On a helix of the target sits an arginine, and it gives this site its character: a positive charge beside a histidine, at the edge of an otherwise largely greasy groove. Any binder that settles here has to satisfy the grease and reckon with the charge. The target was a DUF7736 domain-containing protein from the Parcubacteria group. The binder was a nanobody, a single antibody domain, numbered here straight along its chain rather than by an antibody scheme. All the structures and binding effects I describe were computed, not measured, and they may be wrong.

The target sequence: MEKLFHIGDVLSVTTGYIVSSRQLDGISDIVKFMTGDNSLCRHQVPRASEECKPYLLEQYPQLRGVDASGVTSENWQKWIDEQVARFGEKLSVRPIPEERHKFRNPLDELQKLMGADKVIPISVY

The starting nanobody: QVQLQESGGGLVAAGGSLRLSCAASGNTSNIYAVGWYRQAPGKERELVASIDRDGVTLYADSVKGRFTISRDNAKNTVYLAMASLKPEDTAVYYCAALVQLRGIPPRIKDVFTSYWGQGTQVTVSS

Structure prediction before any mutation:
Amino acid sequence: MEKLFHIGDVLSVTTGYIVSSRQLDGISDIVKFMTGDNSLCRHQVPRASEECKPYLLEQYPQLRGVDASGVTSENWQKWIDEQVARFGEKLSVRPIPEERHKFRNPLDELQKLMGADKVIPISVY
Amino acid sequence: QVQLQESGGGLVAAGGSLRLSCAASGNTSNIYAVGWYRQAPGKERELVASIDRDGVTLYADSVKGRFTISRDNAKNTVYLAMASLKPEDTAVYYCAALVQLRGIPPRIKDVFTSYWGQGTQVTVSS
Repeated sequence: MEKLFHIGDVLSVTTGYIVSSRQLDGISDIVKFMTGDNSLCRHQVPRASEECKPYLLEQYPQLRGVDASGVTSENWQKWIDEQVARFGEKLSVRPIPEERHKFRNPLDELQKLMGADKVIPISVY
Repeated sequence: QVQLQESGGGLVAAGGSLRLSCAASGNTSNIYAVGWYRQAPGKERELVASIDRDGVTLYADSVKGRFTISRDNAKNTVYLAMASLKPEDTAVYYCAALVQLRGIPPRIKDVFTSYWGQGTQVTVSS
């Protein structure tokens, strides 16, 4: 089973930077498809993205050299257009092996995520 | 920046009800989820209920069937309706918002940040 995804969704996962025009929604869609876990809450997407990254790079080794660390809001459209010219606008994506995805309780993950920020210094930087 | 203001806490007899409110102001369009935490003396802060932007609700087992989280988007306010209150529910209740950063190019691992209210005391007498 394969599904087409925009290059921005794919590169968001492979680079670790949000370069999708749909931002986290685009990343959520590709990782739900790749993991087969339609129950993922958006706060679980970063972990699922890390699960999917090596499998996208296995499917498309030519993406290993793509770096998004210099992308800004000012140059994003030009950068995406360059990637479309190099790799095509959409890529066909296959799921990861079922056993590679970890199902986690969404409340527990939310507690950990919000708990990491529970101490806010009075003098903020 | 998001600011959160809790209200509705107080003293109530066991078996009673209260409704807490969490009013959000500032850049509220990026709020992904709002949660209610509680902290009793000598205990760690516990997430008891949350509601996300899609309306999905999550509850801790200790409050299922007694607490209901809901949202009024026109007022940017999240409510926690607490019924059948027990002395064990006595705590400071905190509202917290998980904000999804928008724009390009945050790293996926850095996409969420959180904001906290000051807390409201709920005391349930036996």

That arginine is target Arg42, and its neighbour is His43. In the starting model, binder Phe112, from the long third loop (CDR3), lay against both, and against target Leu24, Pro46 and Leu113. Elsewhere in that loop, the backbones of binder Pro106 and Ile108 hydrogen-bonded the backbones of target Ile18 and Gly16. Binder Tyr32, in CDR1, also met Arg42 and His43. Framework residues Tyr37 and Leu47 covered a second helix around target Leu110 and Gln111. This was the first working design.

## Trial 1: positions 104, 105 and 108

The replacements were Ile104Phe, Pro105Phe and Ile108Leu, all in CDR3. Binder Ile104 had rested on target Trp76, Pro105 on Val71 and Thr72, and Ile108 in a pocket lined by Gly16, Ile18, Ile27, Pro46 and Ser49.

Owing to Ile104Phe, Pro105Phe and Ile108Leu together, the complex was predicted to stay about as strong as before, so the working design was kept. Phe104 reached Val19 and Gln23 as well as Trp76, while Phe105 made only loose contact with its surroundings. Leu108 kept its backbone bond to Gly16 but touched less of the pocket. One hydrophobic residue had replaced another at each position, which may be why little changed overall.

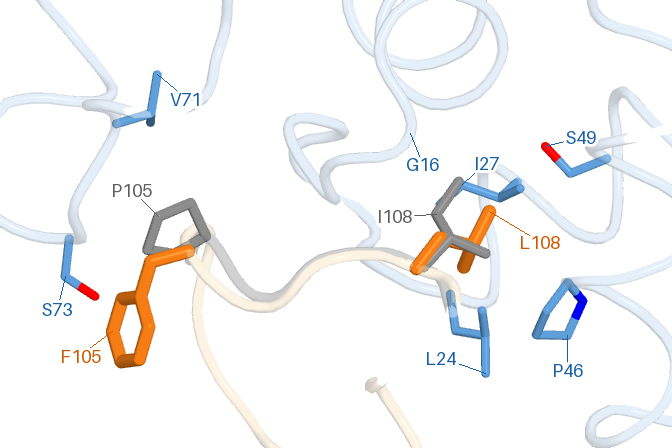
Ile108Leu and Pro105Phe, with the old side chains in gray, the new ones in orange and target residues including Ile27, Pro46 and Val71 in blue. In every panel, a dashed line is a polar contact in that particular model; a bond that most other predictions lack is treated as absent in the text.

## Trial 2: position 105

The single replacement was Pro105Val. As before, the proline lay against target Val71 and Thr72.

Pro105Val in the binder was expected to leave affinity for the target intact, and the working design did not change. Val105 held both contacts and added Tyr17. Elsewhere, binder Ser114 gave up a hydrogen bond to target Asp117. A small hydrophobic side chain had replaced another on the same patch, which probably explains the parity.

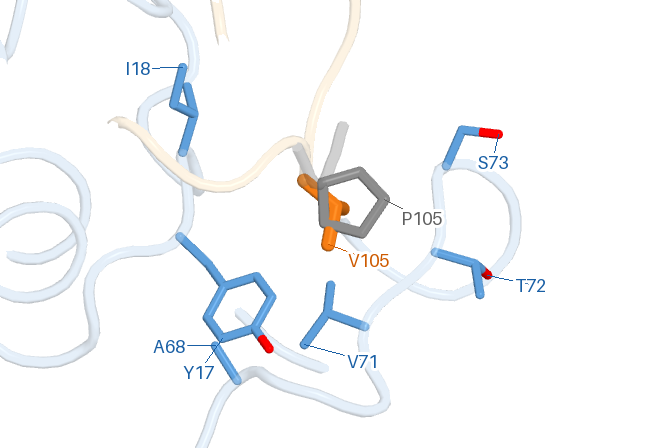
Pro105Val beside target Tyr17, Val71 and Thr72.

## Trial 3: position 107

Next came Arg107Phe, also in CDR3. Binder Arg107 had lain against target Tyr17.

The Arg107Phe variant behaved, in the prediction, as a compromised binder, and it was set aside. Phe107 still lay against Tyr17, so the direct contact does not explain the loss. The arginine's positive charge was gone, which may have mattered, though no charged partner was seen for it.

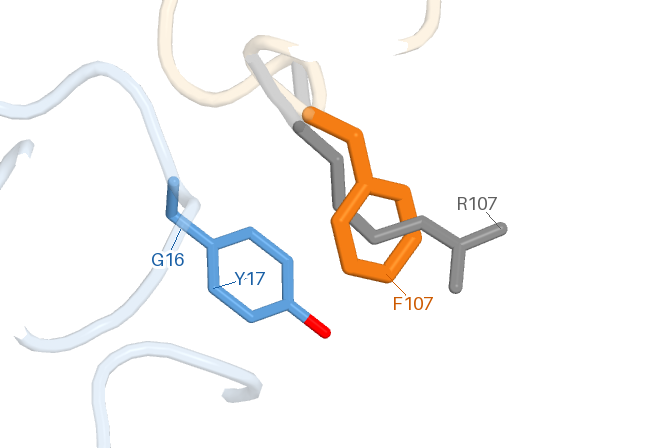
Arg107Phe beside target Gly16 and Tyr17.

## Trial 4: position 106

The replacement was Pro106Ile. Binder Pro106 met the target through its backbone, which hydrogen-bonded the backbone of Ile18.

Binding to the target was what was examined for the Pro106Ile variant, and the predicted result was a gain over the running best. It became the working design. The bond to Ile18 remained, and the backbone of neighbouring Ile104 now bonded that of target Ser73. Isoleucine also offers a larger greasy side chain next to Ile18, a plausible help.

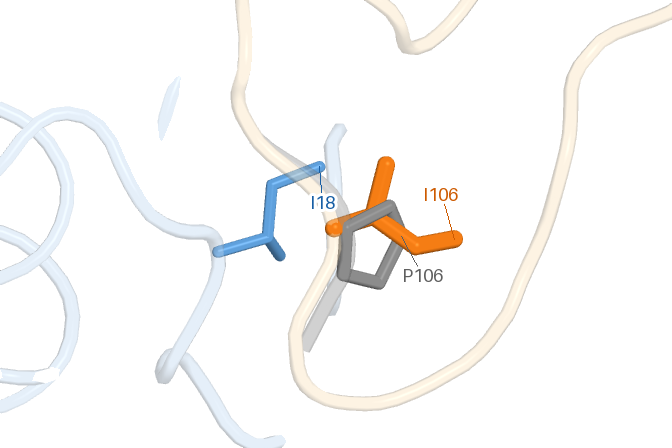
Pro106Ile beside target Ile18.

## Trial 5: positions 107 and 112

Two replacements were made together, Arg107Ser and Phe112Leu. Arg107 lay against target Tyr17, and Phe112 against Leu24, Arg42, His43, Pro46 and Leu113.

Introducing Arg107Ser and Phe112Leu into the binder was predicted to lower its affinity for the target by a large margin, and the working design stood. Ser107 still touched Tyr17, but Leu112 kept only His43 and Pro46. Leucine is smaller than phenylalanine and has no ring, so it probably filled the groove less well. The pair cannot tell us how much each replacement cost.

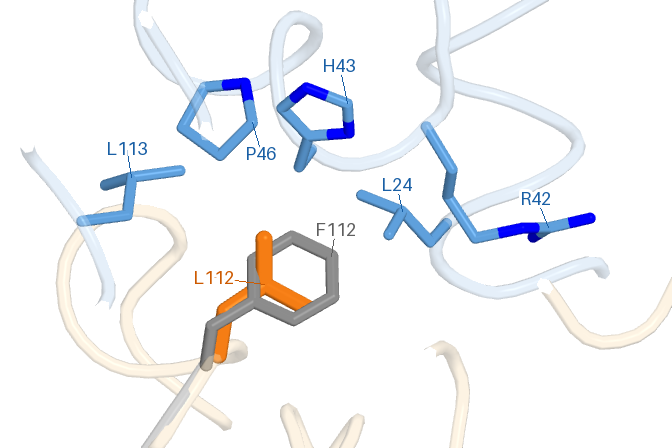
Phe112Leu among target Leu24, Arg42, His43, Pro46 and Leu113.

## Trial 6: positions 32 and 104

The replacements were Tyr32Asp in CDR1 and Ile104Met in CDR3. Tyr32 lay on target Arg42 and His43 and hydrogen-bonded His43. Ile104 touched Val71 and Trp76, and its backbone bonded that of Ser73.

Owing to Tyr32Asp and Ile104Met, the complex was predicted to strengthen, and the pair was carried forward. Asp32 formed a salt bridge with Arg42. Met104 touched Val71, Thr72 and Trp76 but lost the backbone bond to Ser73. Placing a negative charge against the arginine is the likeliest reason for the gain, though the methionine may have contributed.

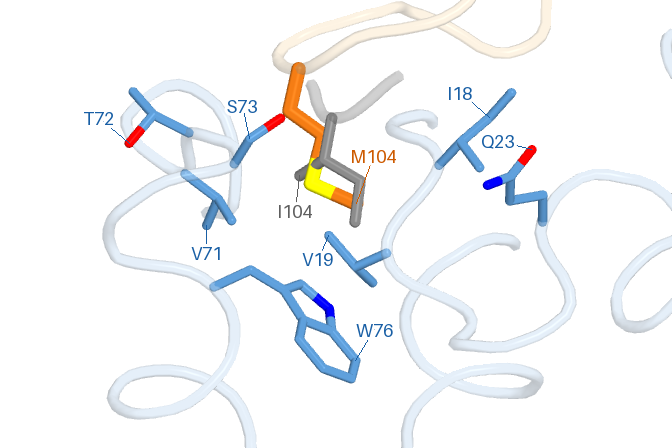
Ile104Met near target Val71, Thr72 and Trp76.

## Trial 7: positions 59 and 112

The replacements were Tyr59Glu in CDR2 and Phe112Gln in CDR3. Tyr59 only grazed target Leu107, while Phe112 sat in its groove as before.

Tyr59Glu with Phe112Gln in the binder was expected to lower affinity for the target, so neither was kept. Glu59 was as marginal as the tyrosine had been. Gln112 had only loose contact with Leu24, Arg42, His43 and Pro46. A polar, ringless side chain probably suits that groove poorly, although the two replacements were not separated.

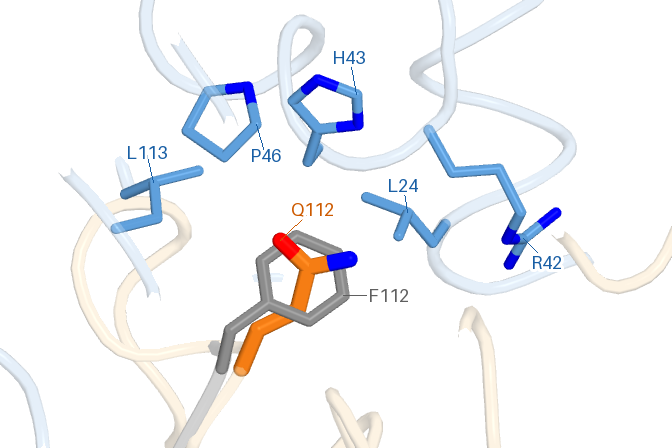
Phe112Gln among target Leu24, Arg42, His43, Pro46 and Leu113.

## Trial 8: positions 54 and 103

The replacements were Asp54Asn in CDR2 and Gly103Leu in CDR3. Both residues were marginal: Asp54 came near target Arg42, and Gly103 near Ser73.

The Asp54Asn and Gly103Leu variant behaved, by prediction, as a binder equivalent to the running best, and the working design was unchanged. Asn54 stayed at the edge of Arg42, and Leu103 found no lasting contact. With so little touching before or after, parity is unsurprising.

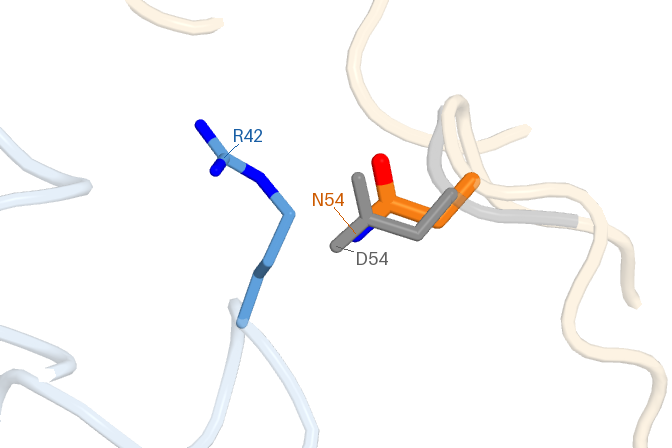
Asp54Asn near target Arg42.

## Trial 9: positions 35, 58 and 106

Three replacements were combined: Gly35Asp in CDR1, Leu58Phe in CDR2 and Ile106Asp in CDR3. Gly35 just reached target Met114, Leu58 covered Pro106 and Leu107, and Ile106 held its backbone bond to Ile18.

Binding to the target was what was examined for this triple variant, and the predicted result was a large loss relative to the running best. The working design stayed. Phe58 kept its contacts and added Cys41, and Asp106 kept the backbone bond. However, Asp35 now pressed on Leu110, and Asp106 sat by Ile18. Two acids placed against greasy residues are the likely trouble, but the trial cannot say which weighed more.

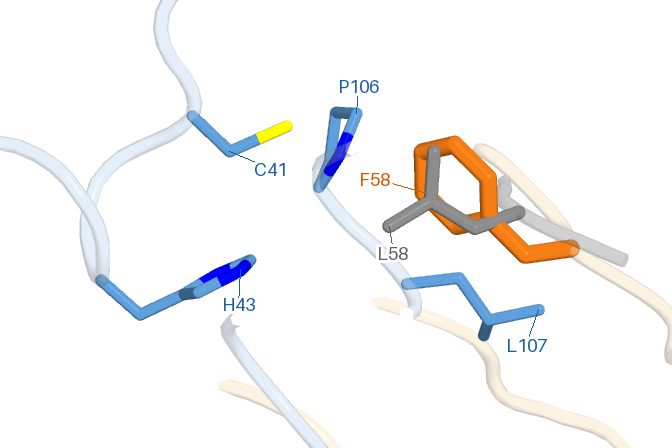
Leu58Phe beside target Cys41, His43, Pro106 and Leu107.

## Trial 10: position 59

The replacement was Tyr59Trp, on its own. The tyrosine still only grazed target Leu107.

Introducing Tyr59Trp into the binder was predicted to keep its affinity for the target, and the working design was retained. Trp59 was just as peripheral, so the larger ring had little to act on.

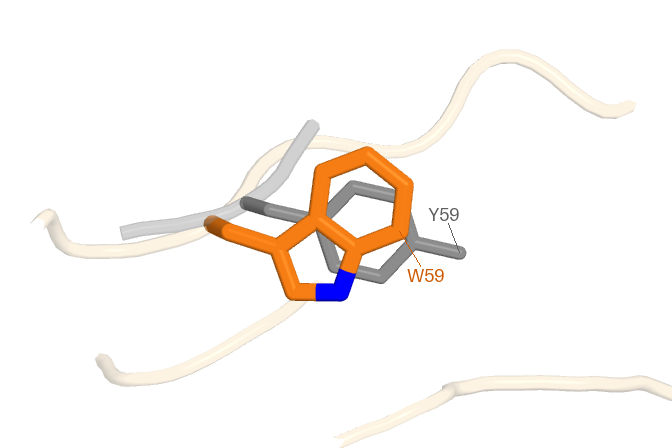
Tyr59Trp, with no target residue close enough to be drawn.

## Trial 11: positions 52, 100 and 109

The replacements were Asp52Leu in CDR2, with Gln100Leu and Lys109Arg in CDR3. Asp52 had no steady contact. Gln100 lay on target Leu24 and hydrogen-bonded Arg42, and Lys109 skimmed Pro46 and Glu50.

Owing to Asp52Leu, Gln100Leu and Lys109Arg, the complex was predicted to strengthen, and all three entered the working design. Leu52 now touched Cys41 and His43. Leu100 kept Leu24 but lost the bond to Arg42, and Arg109 stayed marginal. Added greasy contact may explain the gain, but its source among the three was not isolated.

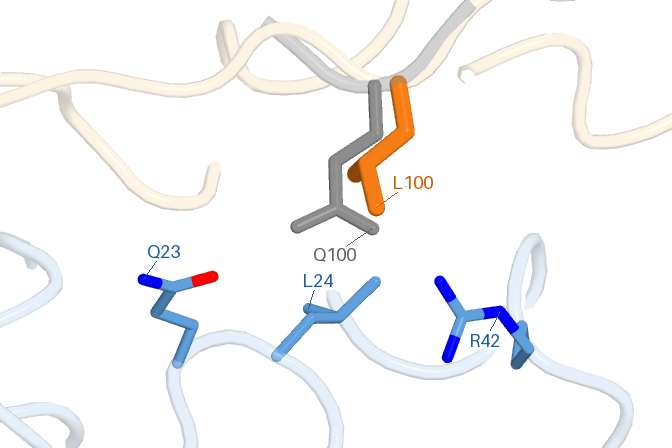
Gln100Leu near target Gln23, Leu24 and Arg42.

## Trial 12: positions 96 and 112

The replacements were Ala96Leu and Phe112Val, both in CDR3. Ala96 just reached target Met114, and Phe112 lay on Leu24, Arg42, His43 and Pro46.

Ala96Leu with Phe112Val in the binder was expected to lower affinity for the target greatly, and the working design held. Leu96 made firmer contact with Met114, but Val112 kept only His43 and Pro46 from the old set. Binder Leu52 also lost its contacts. The smaller, ringless valine probably left the groove underfilled, though Leu96 may share the blame.

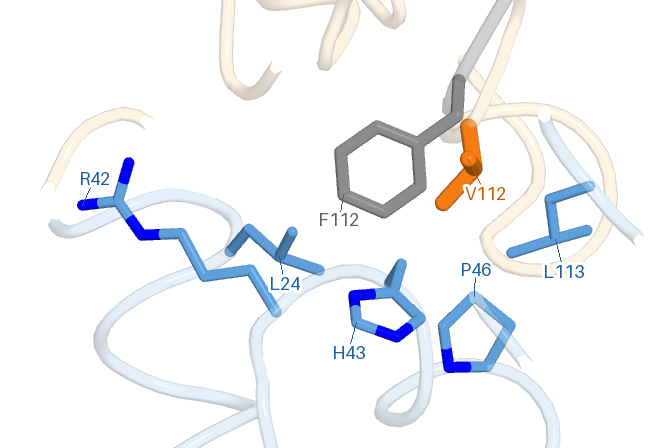
Phe112Val among target Leu24, Arg42, His43, Pro46 and Leu113.

## Trial 13: position 52

The replacement was Leu52Asp, which restored the original residue at this position alone. Leu52 had been lying on target Cys41 and His43.

The Leu52Asp variant behaved, in the computed ranking, as a binder equivalent to the running best, and the leucine stayed. Asp52 turned to Arg42, and neighbouring Asp54 formed a salt bridge with it. Charge attraction may have made up for the lost greasy contact.

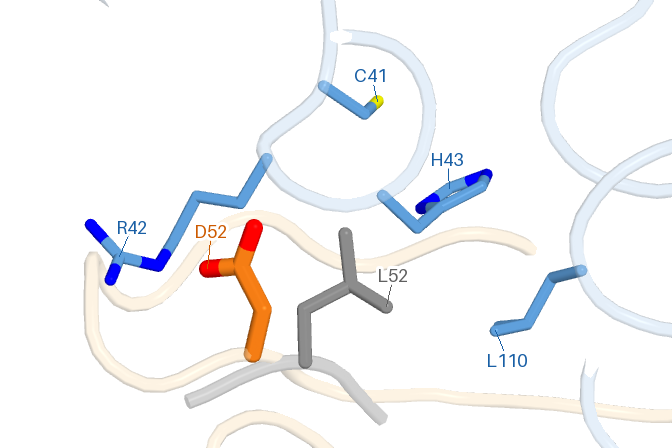
Leu52Asp near target Cys41, Arg42, His43 and Leu110.

## Trial 14: positions 32 and 104

The replacements were Asp32Tyr and Met104Ile, returning both positions to their starting residues. Asp32 held its salt bridge with target Arg42, and Met104 lay on Thr72 and Trp76.

Binding to the target was what was examined for the Asp32Tyr and Met104Ile variant, and the predicted result was a loss relative to the running best. The working design remained. Tyr32 regained hydrogen bonds at Arg42 and His43, and the backbone of Ile104 bonded Ser73 again. Those bonds apparently did not repay the lost charge pairing, though the two positions again moved together.

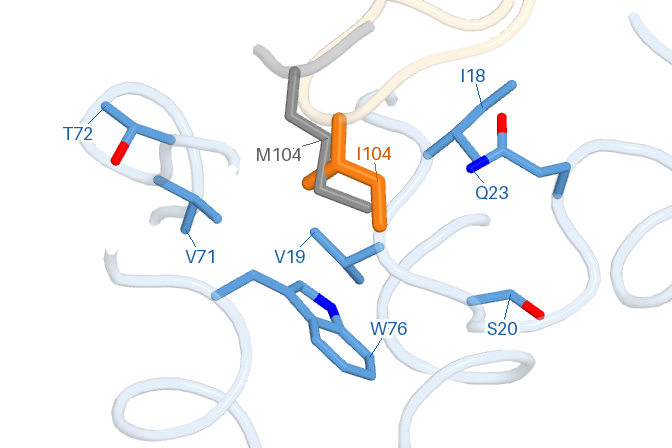
Met104Ile near target Val71, Thr72 and Trp76.

## Trial 15: positions 58 and 108

The replacements were Leu58Asp in CDR2 and Ile108Met in CDR3. Leu58 covered target Pro106 and Leu107. Ile108 filled the pocket of Ser12, Gly16, Ile27, Pro46 and Ser49.

Introducing Leu58Asp and Ile108Met into the binder was predicted to lower its affinity for the target, and neither was kept. Asp58 touched only Leu107, while Met108 kept most of its pocket and its backbone bond to Gly16. An acid on a greasy patch is the likelier fault, but the methionine was not tested alone.

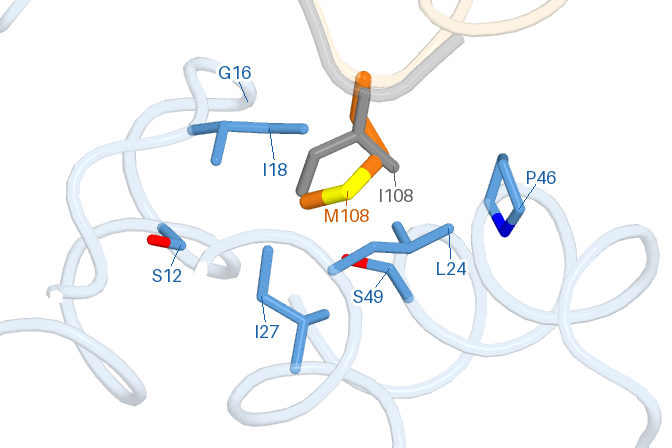
Ile108Met among target Ser12, Gly16, Ile27, Pro46 and Ser49.

## The design that stood at the end

The best design was the one formed in trial 11. It carried Tyr32Asp, Asp52Leu, Gln100Leu, Ile104Met, Pro106Ile and Lys109Arg, and it was predicted to bind far better than the start.

The final nanobody: QVQLQESGGGLVAAGGSLRLSCAASGNTSNIDAVGWYRQAPGKERELVASILRDGVTLYADSVKGRFTISRDNAKNTVYLAMASLKPEDTAVYYCAALVLLRGMPIRIRDVFTSYWGQGTQVTVSS

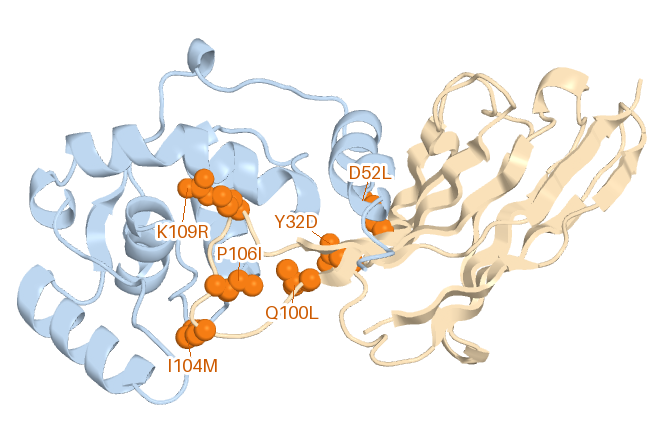
The whole final complex, with the target in pale blue, the binder in pale orange and the side chains that differ from the start as orange spheres.

## What this target wants from a binder

The predictions favor a large aromatic side chain at binder position 112, over target Leu24, Arg42, His43 and Pro46. Leucine, glutamine and valine each came with a loss there, though always alongside another replacement. They favor an acid at position 32 to pair with Arg42, with methionine at 104 as its untested partner in the credit.

At position 106, isoleucine beat proline on its own, and an acid there is best avoided. Position 58 appears to want a greasy residue over Pro106 and Leu107, and position 108 a greasy one in the pocket by Ile27 and Pro46. Arg107 is worth keeping, even though its contacts do not show why.

Position 105 accepted valine, and position 59 accepted tryptophan, so there is more freedom at both. Position 52 took leucine or aspartate equally well. The broad lesson is to match Arg42 with a negative charge, and to keep acids away from the greasy patches around it.